# Shaping an antibody against a Psychrobacter winged helix-turn-helix protein

A glutamate stood out in the binding site of this winged helix-turn-helix domain-containing protein from Psychrobacter. It began a short C-terminal strand, placing a negative charge beside backbone groups that could pair with an antibody loop.

Target sequence: MNTTQPKQNYKQIIHNHMLGGKTISTMEAFTQYGITCFLQRISELRATGVIIQDETVKQNGKRFKRYWIDKQANDLSDEVTL

Starting antibody Fv: VH: QVQLQESGPGLVKPSETLSLTCTVSGGSYSVSRGLWGWIRQPPGKGLEWIGSIYNGESTNYNPSLKSRVTISVDTSKNQFSLKMNSMTAADTAVYYCARIIRVKLPGSEEIRGVFFDYWGQGTLVTVSS VL: QSALTQPPSVSGAPGQRVAISCTGSSANIGAGLFVHWYQQLPRTAPKLLIYGNSQRASGVPDRFSGSQSGTSASLVITGLQPEDEADYFCQSADLSLAAEVFGTGTKVTVL

Predicted structure:
């Protein structure tokens, strides 16, 4: 079964989630938003210049990555506003 | 007037690991607070982005190279480095380090790309038996 | 195929106008990602020329100008000078490749 939502919509949903101060993982993106191909959306955001932190988490014997935006790190980055 | 200078070996044997460093000088801040990238250019050919490191820890790599590339910082020497495993003749190129600047829209939090405002002079790396 | 395509070469006499196209797609320029331009003189590193589609870098003469429309961008050099003989590259982010991408490059020859 194919999703009907555009990939750009998913990218924006994930970006807004992290801008709200929350972490997110592949499983959470699927369970909360129905998003598949989560890691591709992270790669797209990084390609545009969004600084996204990640770490490996161990929980209940399982290992996975979680992702977030550190607002202070992004506010201090070298940038120009057009 | 940030200045960047690449250093490392000019000759690498096939299957070995390339290790380059970029020394950053002339700036008012540590390498761990900046945005830095590596770009390469095969002789007579175009430019290829290899990867970037932001704020000393956050890395982003060209997916075509990601399995073989590591970028890191050494704050004590104000340097950042490139390691590239499993070198082949196709990796022969001039390697550049560069400073990255992000671009925002007016009235928006959106980042709409990056550019490279200062470049090192480049160092030729030849992969040969 | 390259994500950003440029003509391999353009030429002009001193004082003339030349234009270099950078043809992209909906995955890069067409997605609203900015175009940047670099000049590479023979045997030197690239130098930033234009950023954010149309902003000149510090010290760049105003005979260099950039623009963007749809999925393409253009660099225009008016009043062509002998020292403008160089390779020129456009650059943008690409969402499909998840990478920073440089154009194929254009050699400008001053006749």
């Amino acid at each position: 079964m194919n999703t009907t939502q555009p990939k750009q919509n998913y990218k924006q949903i994930i970006h807004n989630h992290m801008l709200g101060g929350k972490t997110i993982s592949t499983m959470e993106a699927f369970t909360q938003y129905g998003i598949t191909c989560f890691l591709q959306r992270i790669s797209e955001l990084r390609a545009t210049g969004v600084i996204i932190q990640d770490e490996t988490v161990k929980q209940n014997g399982k290992r996975f990555k979680r992702y977030w935006i550190d607002k202070q790190a992004n506010d201090l980055s070298d940038e120009v506003t057009l | 007037q940030v200045q960047l200078q690449e250093s490392g070996p000019g000759l690498v044997k096939p299957s070995e690991t390339l290790s380059l460093t970029c020394t950053v000088s002339g700036g008012s801040y540590s390498v761990s607070r900046g945005l830095w990238g590596w770009i390469r250019q095969p002789p007579g050919k175009g430019l290829e982005w290899i990867g970037s490191i932001y704020n000393g820890e956050s890395t982003n790599y060209n997916p075509s190279l990601k399995s073989r590339v590591t970028i890191s910082v050494d704050t004590s020497k104000n340097q950042f480095s490139l390691k590239m495993n499993s070198m082949t003749a196709a990796d022969t190129a001039v390697y550049y380090c560069a400073r990255i600047i992000r671009v925002k829209l007016p009235g928006s939090e959106e980042i709409r790309g990056v550019f490279f405002d200062y470049w090192g002079q480049g160092t030729l790396v030849t992969v040969s038996s | 195929q390259s994500a950003l395509t440029q003509p391999p070469s353009v030429s002009g006499a001193p004082g003339q106008r030349v234009a270099i196209s950078c043809t992209g797609s909906s995955a890069n320029i067409g997605a609203g990602l900015f175009v940047h331009w670099y000049q590479q003189l023979p045997r030197t590193a690239p130098k930033l020329l234009i950023y954010g589609n149309s902003q000149r870098a510090s010290g760049v003469p105003d005979r260099f100008s950039g623009s963007q429309s749809g999925t393409s961008a253009s660099l225009v050099i008016t009043g062509l000078q002998p020292e403008d003989e160089a390779d020129y590259f456009c650059q943008s982010a690409d969402l499909s490749l998840a990478a920073e991408v440089f154009g194929t490059g254009t050699k400008v020859t001053v006749l």

All structures and binding effects here were predicted by computation, not measured. HC and LC mark the antibody's heavy and light chains, each numbered sequentially, and residues without a chain label belong to the target. Each variant was compared with the parent sequence, the best design up to that point.

## LC p.Ala93Gln

In CDR-L3, LC p.Ala93Gln scored below the parent sequence. The alanine had grazed target Ala47 and Thr48. Glutamine may have been too long for that space, although the variant could not be placed reliably.

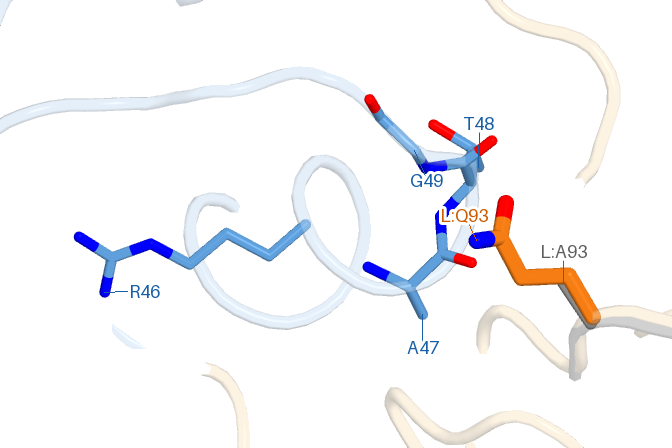
LC p.Ala93Gln is overlaid on the earlier pose, with the old side chain gray, the new one orange and target Arg46 to Gly49 blue. Only one of the repeated predictions is pictured each time, with dashes for its possible hydrogen bonds; some don't hold up in repeat predictions, and the text doesn't count them.

## HC p.Gly113Asp

The CDR-H3 variant HC p.Gly113Asp was predicted to bind more weakly. Glycine had hydrogen-bonded to Thr48, backbone to backbone. No dependable structure emerged, but so close an approach plausibly left little room for a charged side chain.

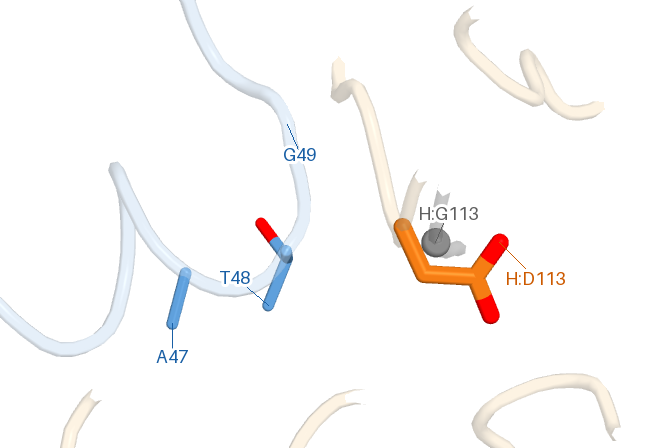
HC p.Gly113Asp is overlaid on the earlier pose beside target Ala47, Thr48 and Gly49.

## LC p.Leu33Asp

LC p.Leu33Asp, in CDR-L1, scored far below the parent sequence. Leucine had rested against Thr48, whereas the variant's binding geometry was uncertain. Aspartate probably removed a useful nonpolar surface and introduced a charge that was costly to shield from water.

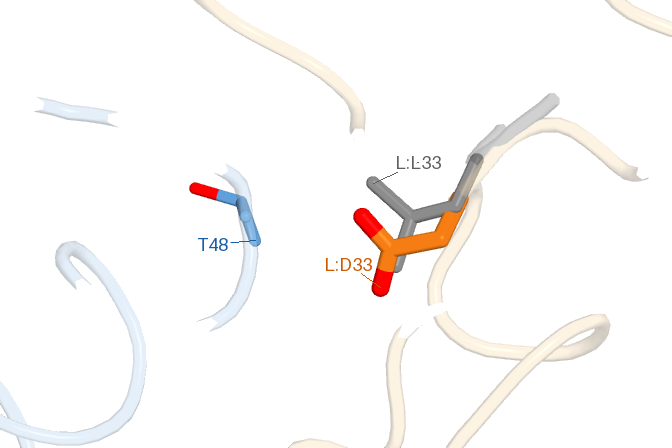
LC p.Leu33Asp is shown with target Thr48.

## HC p.Val114Pro

Much weaker binding was predicted for HC p.Val114Pro in CDR-H3. Valine had only brushed Thr48 and Gly49, so lost packing seemed an insufficient explanation. Proline may have distorted the backbone beside HC Gly113, though no trustworthy model showed this.

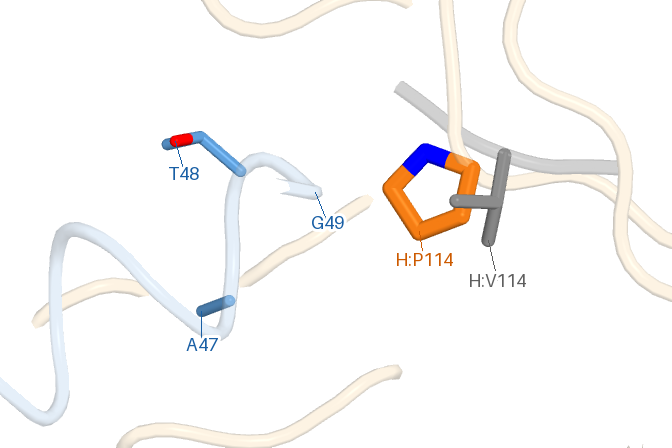
HC p.Val114Pro appears beside target Ala47, Thr48 and Gly49.

## HC p.Ile111Pro

HC p.Ile111Pro, in the same loop, scored above the parent sequence and was carried forward. Isoleucine had lain against Gly49; proline kept that contact and added Val50, while HC Glu110 reached His15. The ring restricts backbone rotation, and here it may have favored a shape that fitted the target's turn.

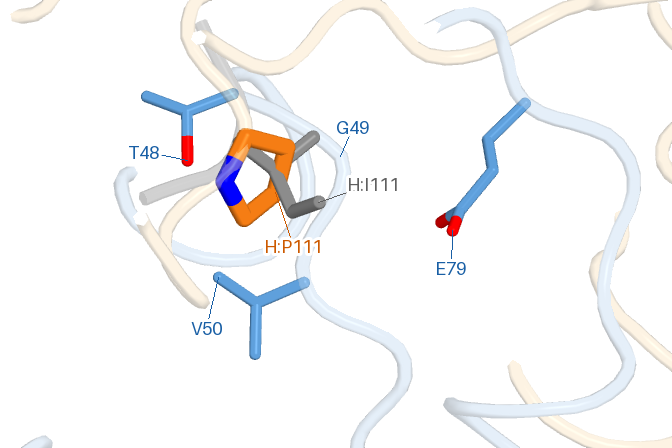
HC p.Ile111Pro is shown with target Thr48, Gly49, Val50 and Glu79.

## LC p.Ser96Tyr

In CDR-L3, LC p.Ser96Tyr scored about level with the parent sequence and was not kept. Serine had scarcely reached Gln40, and the variant formed a backbone hydrogen bond there. At an exposed edge, such a bond may merely replace one with water.

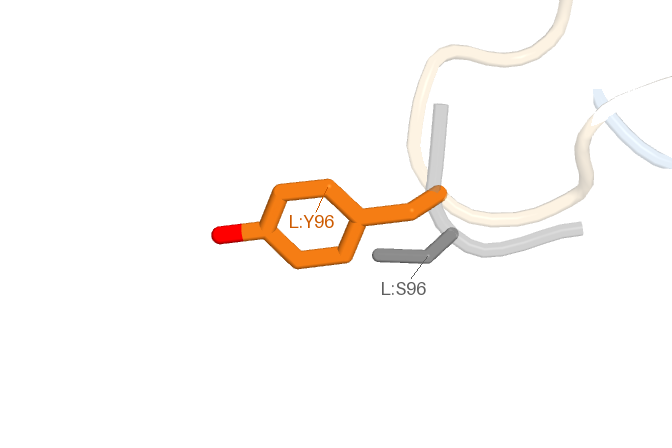
LC p.Ser96Tyr is shown with no target residue near enough to draw.

## HC p.Leu105Lys

With HC p.Leu105Lys in CDR-H3, the antibody was predicted to bind more weakly. Both side chains only skimmed Thr81. Elsewhere, LC Gln55 gained contact with Leu82 and HC Asn55 lost its hydrogen bond to Ser77, suggesting an indirect cost.

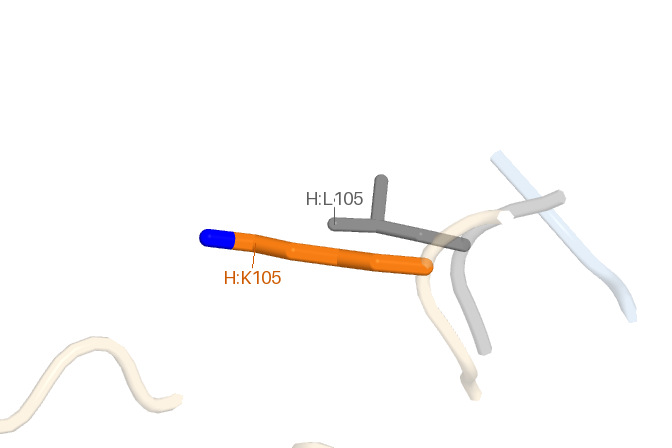
HC p.Leu105Lys appears without any target residue in drawing range.

## HC p.Asn55Leu

The CDR-H2 mutation HC p.Asn55Leu scored far below the parent sequence. Asparagine had hydrogen-bonded to Ser77 and the backbone of Ala73. Leucine is similar in size but lacks the polar amide, a likely reason for the drop, although its placement remained unresolved.

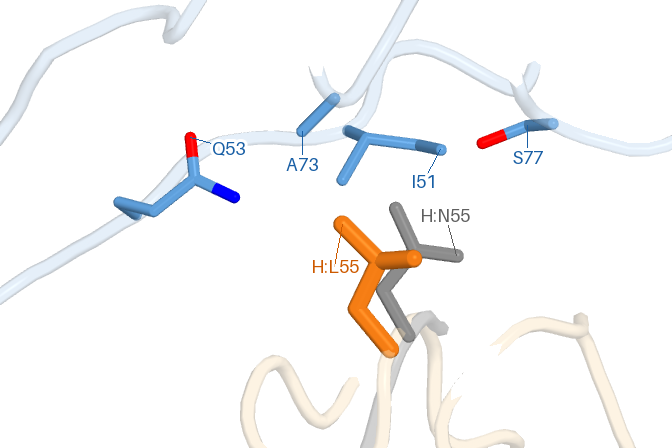
HC p.Asn55Leu is overlaid on the earlier pose near target Ile51, Gln53, Ala73 and Ser77.

## HC p.Asn60Tyr

Tighter binding was predicted for HC p.Asn60Tyr, also in CDR-H2, and it joined the parent sequence. Asparagine had leaned on Arg46, while tyrosine covered Ala47 too, its broad ring presumably suiting the end of this helix. HC Glu110 also gained packing and a hydrogen bond with Thr48, and LC Ala93 settled against Ala47.

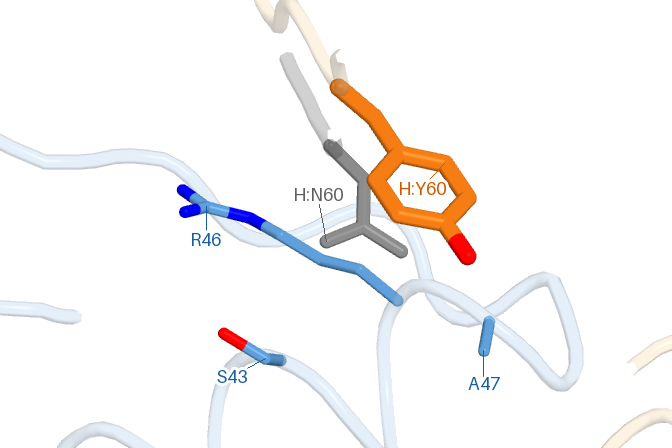
HC p.Asn60Tyr is shown with target Ser43, Arg46 and Ala47.

## HC p.Leu35Lys + HC p.Phe115Tyr + LC p.Tyr51Val

Together, HC p.Leu35Lys + HC p.Phe115Tyr + LC p.Tyr51Val scored below the parent sequence. In CDR-H1, lysine exchanged leucine's contact with Ser77 for packing, a backbone hydrogen bond and a salt bridge with Asp78. However, HC Phe115 in CDR-H3 and framework LC Tyr51 had both pressed against Val80. Their replacements barely reached Val80 and Leu82, respectively.

Hydrogen bonds from HC Tyr29 to Asp78, HC Asn55 to Ser77 and HC Ser58 to Ile52 also disappeared. These losses may have outweighed the salt bridge, but no mutation could be blamed individually.

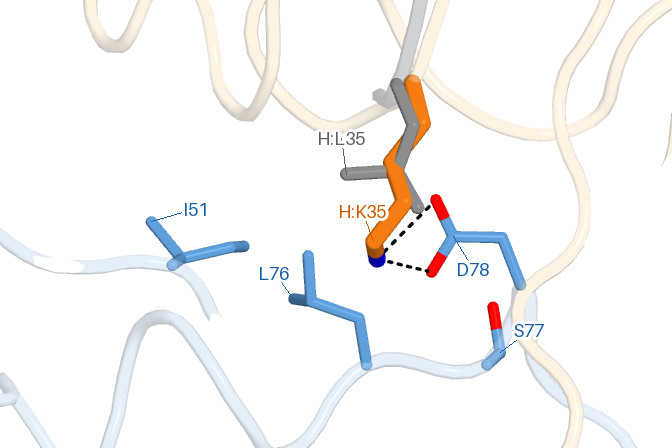
HC p.Leu35Lys is shown with target Ile51, Leu76, Ser77 and Asp78.

## LC p.Glu100Asn

LC p.Glu100Asn, in CDR-L3, was predicted to bind more tightly and was retained. Old and new residues alike made only glancing contact with Ala47. HC Tyr60 gained a hydrogen bond to the Ala47 backbone and HC Arg102 met Ile51, while HC Leu35 left Ser77. Removing a charge near the interface may have helped, but the local contacts did not explain the gain.

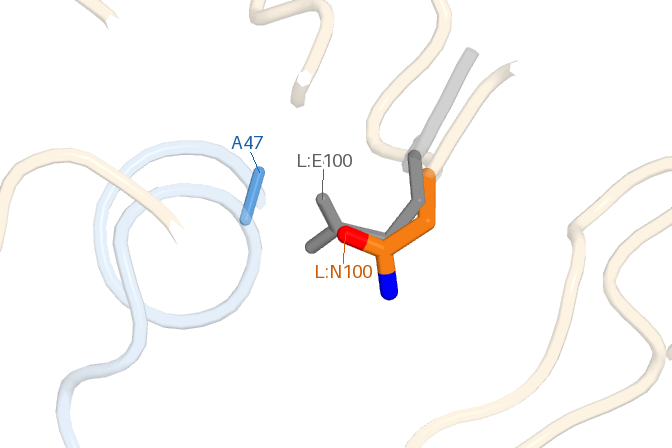
LC p.Glu100Asn appears beside target Ala47.

## HC p.Leu35Ser + HC p.Lys104Arg + HC p.Pro106Glu

The combination HC p.Leu35Ser + HC p.Lys104Arg + HC p.Pro106Glu scored above the parent sequence and replaced it. In CDR-H1, serine traded leucine's packing against Asp78 for a backbone hydrogen bond. In CDR-H3, arginine preserved lysine's contacts, including the Glu79 salt bridge and backbone pairing with Val80 and Leu82, and added Thr81. Glutamate kept proline's contact with Thr81 and replaced packing against Leu82 with a backbone hydrogen bond, possibly using the amide hydrogen that proline lacks.

HC Arg33 gained a backbone hydrogen bond with Ser77, and HC Tyr54 and HC Arg102 reached Leu76. Meanwhile, HC Arg102 left Ile51, and HC Glu110 lost its His15 contact and Thr48 hydrogen bond. Longer strand pairing was a plausible benefit, but the credit belonged to the whole set.

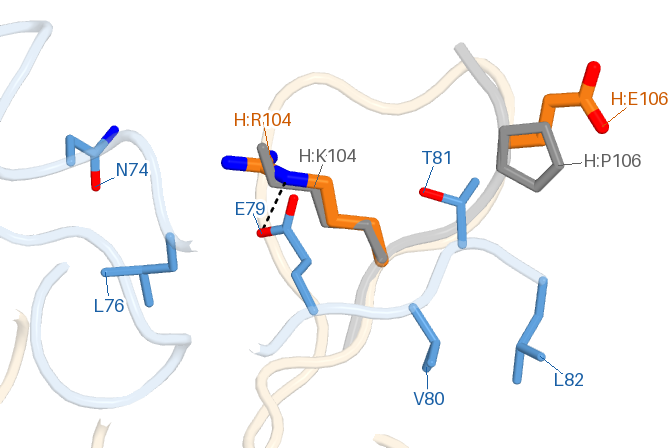
HC p.Lys104Arg + HC p.Pro106Glu is shown with target Asn74, Leu76 and Glu79 to Leu82.

## HC p.Glu106Trp

HC p.Glu106Trp was predicted to bind far more weakly. Tryptophan preserved this CDR-H3 position's packing against Thr81 and backbone bond with Leu82. Although HC Arg102 regained Ile51, the recently acquired contacts with Leu76 and Ser77 vanished, suggesting that the bulky ring or lost charge altered the fit at a distance.

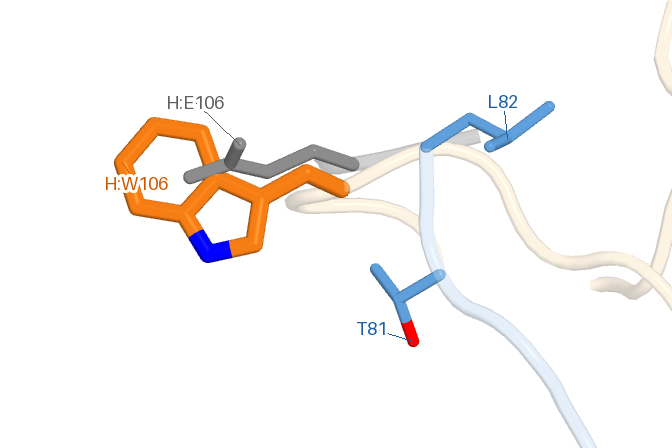
HC p.Glu106Trp appears with target Thr81 and Leu82.

## LC p.Ala98Gly

Predicted binding was essentially unchanged by LC p.Ala98Gly in CDR-L3, so the parent sequence stood. Both residues lay at the fringe of Ser43 and Ala47, where the methyl group apparently contributed little.

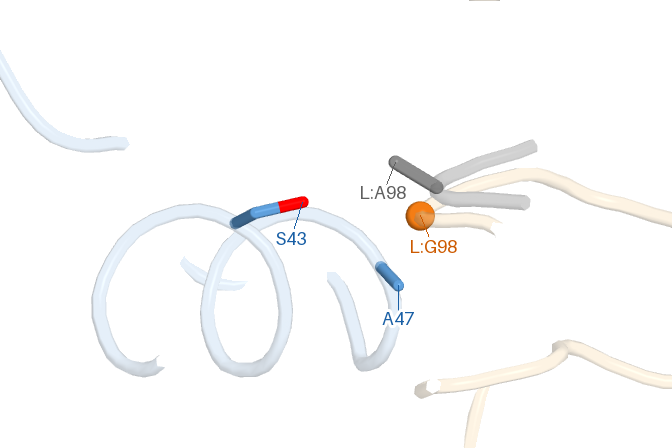
LC p.Ala98Gly is shown beside target Ser43 and Ala47.

## HC p.Arg102Asn

In CDR-H3, HC p.Arg102Asn scored far below the parent sequence. Arginine had formed a salt bridge with Glu79 and hydrogen bonds to the Asn74 side chain and the Gly49 and Asn74 backbones. Asparagine lost these and the packing against Gly49, while still touching Leu76 and Glu79 and pairing with the Asp78 and Val80 backbones. A short, neutral side chain seemed unable to span the site.

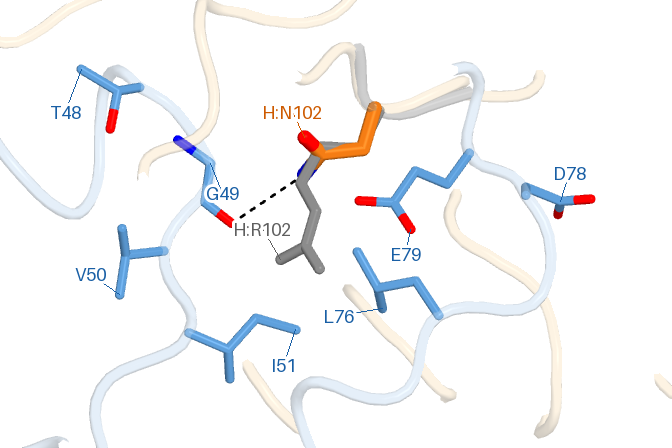
HC p.Arg102Asn is shown with target residues including Gly49, Leu76, Asp78 and Glu79.

## HC p.Arg102Lys

HC p.Arg102Lys was also predicted to bind much more weakly. Lysine kept the backbone pairing, touched Gly49 and Glu79, and hydrogen-bonded to Asn74 and Ser77. It nevertheless lost the salt bridge, the Leu76 contact and the bonds to the Gly49 and Asn74 backbones. Both replacements thus suggested a need for arginine's flat guanidinium group, which donates hydrogen bonds in several directions, beyond positive charge alone.

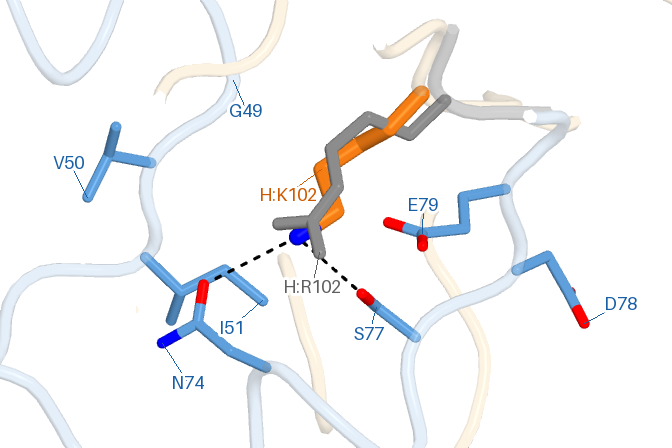
HC p.Arg102Lys is shown with target residues including Gly49, Asn74, Ser77 and Glu79.

## The final design

The best design scored far above the starting antibody and had a confidently modelled interface. It carried HC p.Leu35Ser + HC p.Asn60Tyr + HC p.Lys104Arg + HC p.Pro106Glu + HC p.Ile111Pro + LC p.Glu100Asn.

Final sequence: VH: QVQLQESGPGLVKPSETLSLTCTVSGGSYSVSRGSWGWIRQPPGKGLEWIGSIYNGESTYYNPSLKSRVTISVDTSKNQFSLKMNSMTAADTAVYYCARIIRVRLEGSEEPRGVFFDYWGQGTLVTVSS VL: QSALTQPPSVSGAPGQRVAISCTGSSANIGAGLFVHWYQQLPRTAPKLLIYGNSQRASGVPDRFSGSQSGTSASLVITGLQPEDEADYFCQSADLSLAANVFGTGTKVTVL

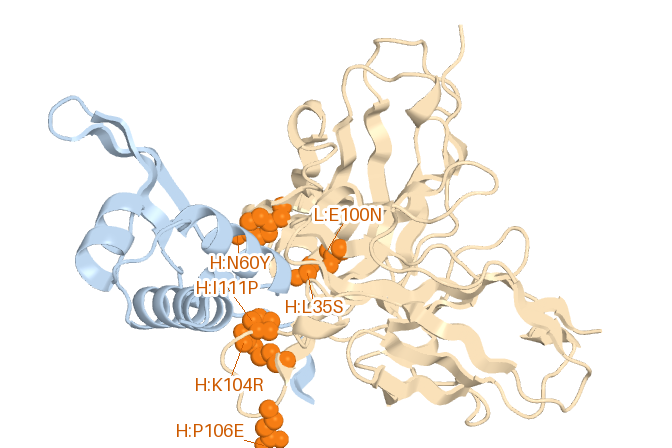
The final complex shows the target in pale blue, the antibody in pale orange and the changed side chains as orange spheres.

## What this target wanted from a binder

The predictions favored a CDR-H3 paired along target Asp78 to Leu82, with arginine at HC 102 and a basic residue at HC 104 meeting Glu79. Nonpolar HC Ile101, HC Val103, HC Phe115 and LC Phe34 covered Val80 and Leu82.

Around Arg46 to Val50, they favored tyrosine at HC 60, proline at HC 111, glycine at HC 113, leucine at LC 33, small alanine at LC 93 and neutral asparagine at LC 100. Near Ala73, HC 55 was better served by a hydrogen-bonding amide than by leucine.

They disfavored aspartate against Thr48, proline at HC 114, lysine at HC 105, tryptophan at HC 106 and, even with its charge preserved, the replacement of HC Arg102.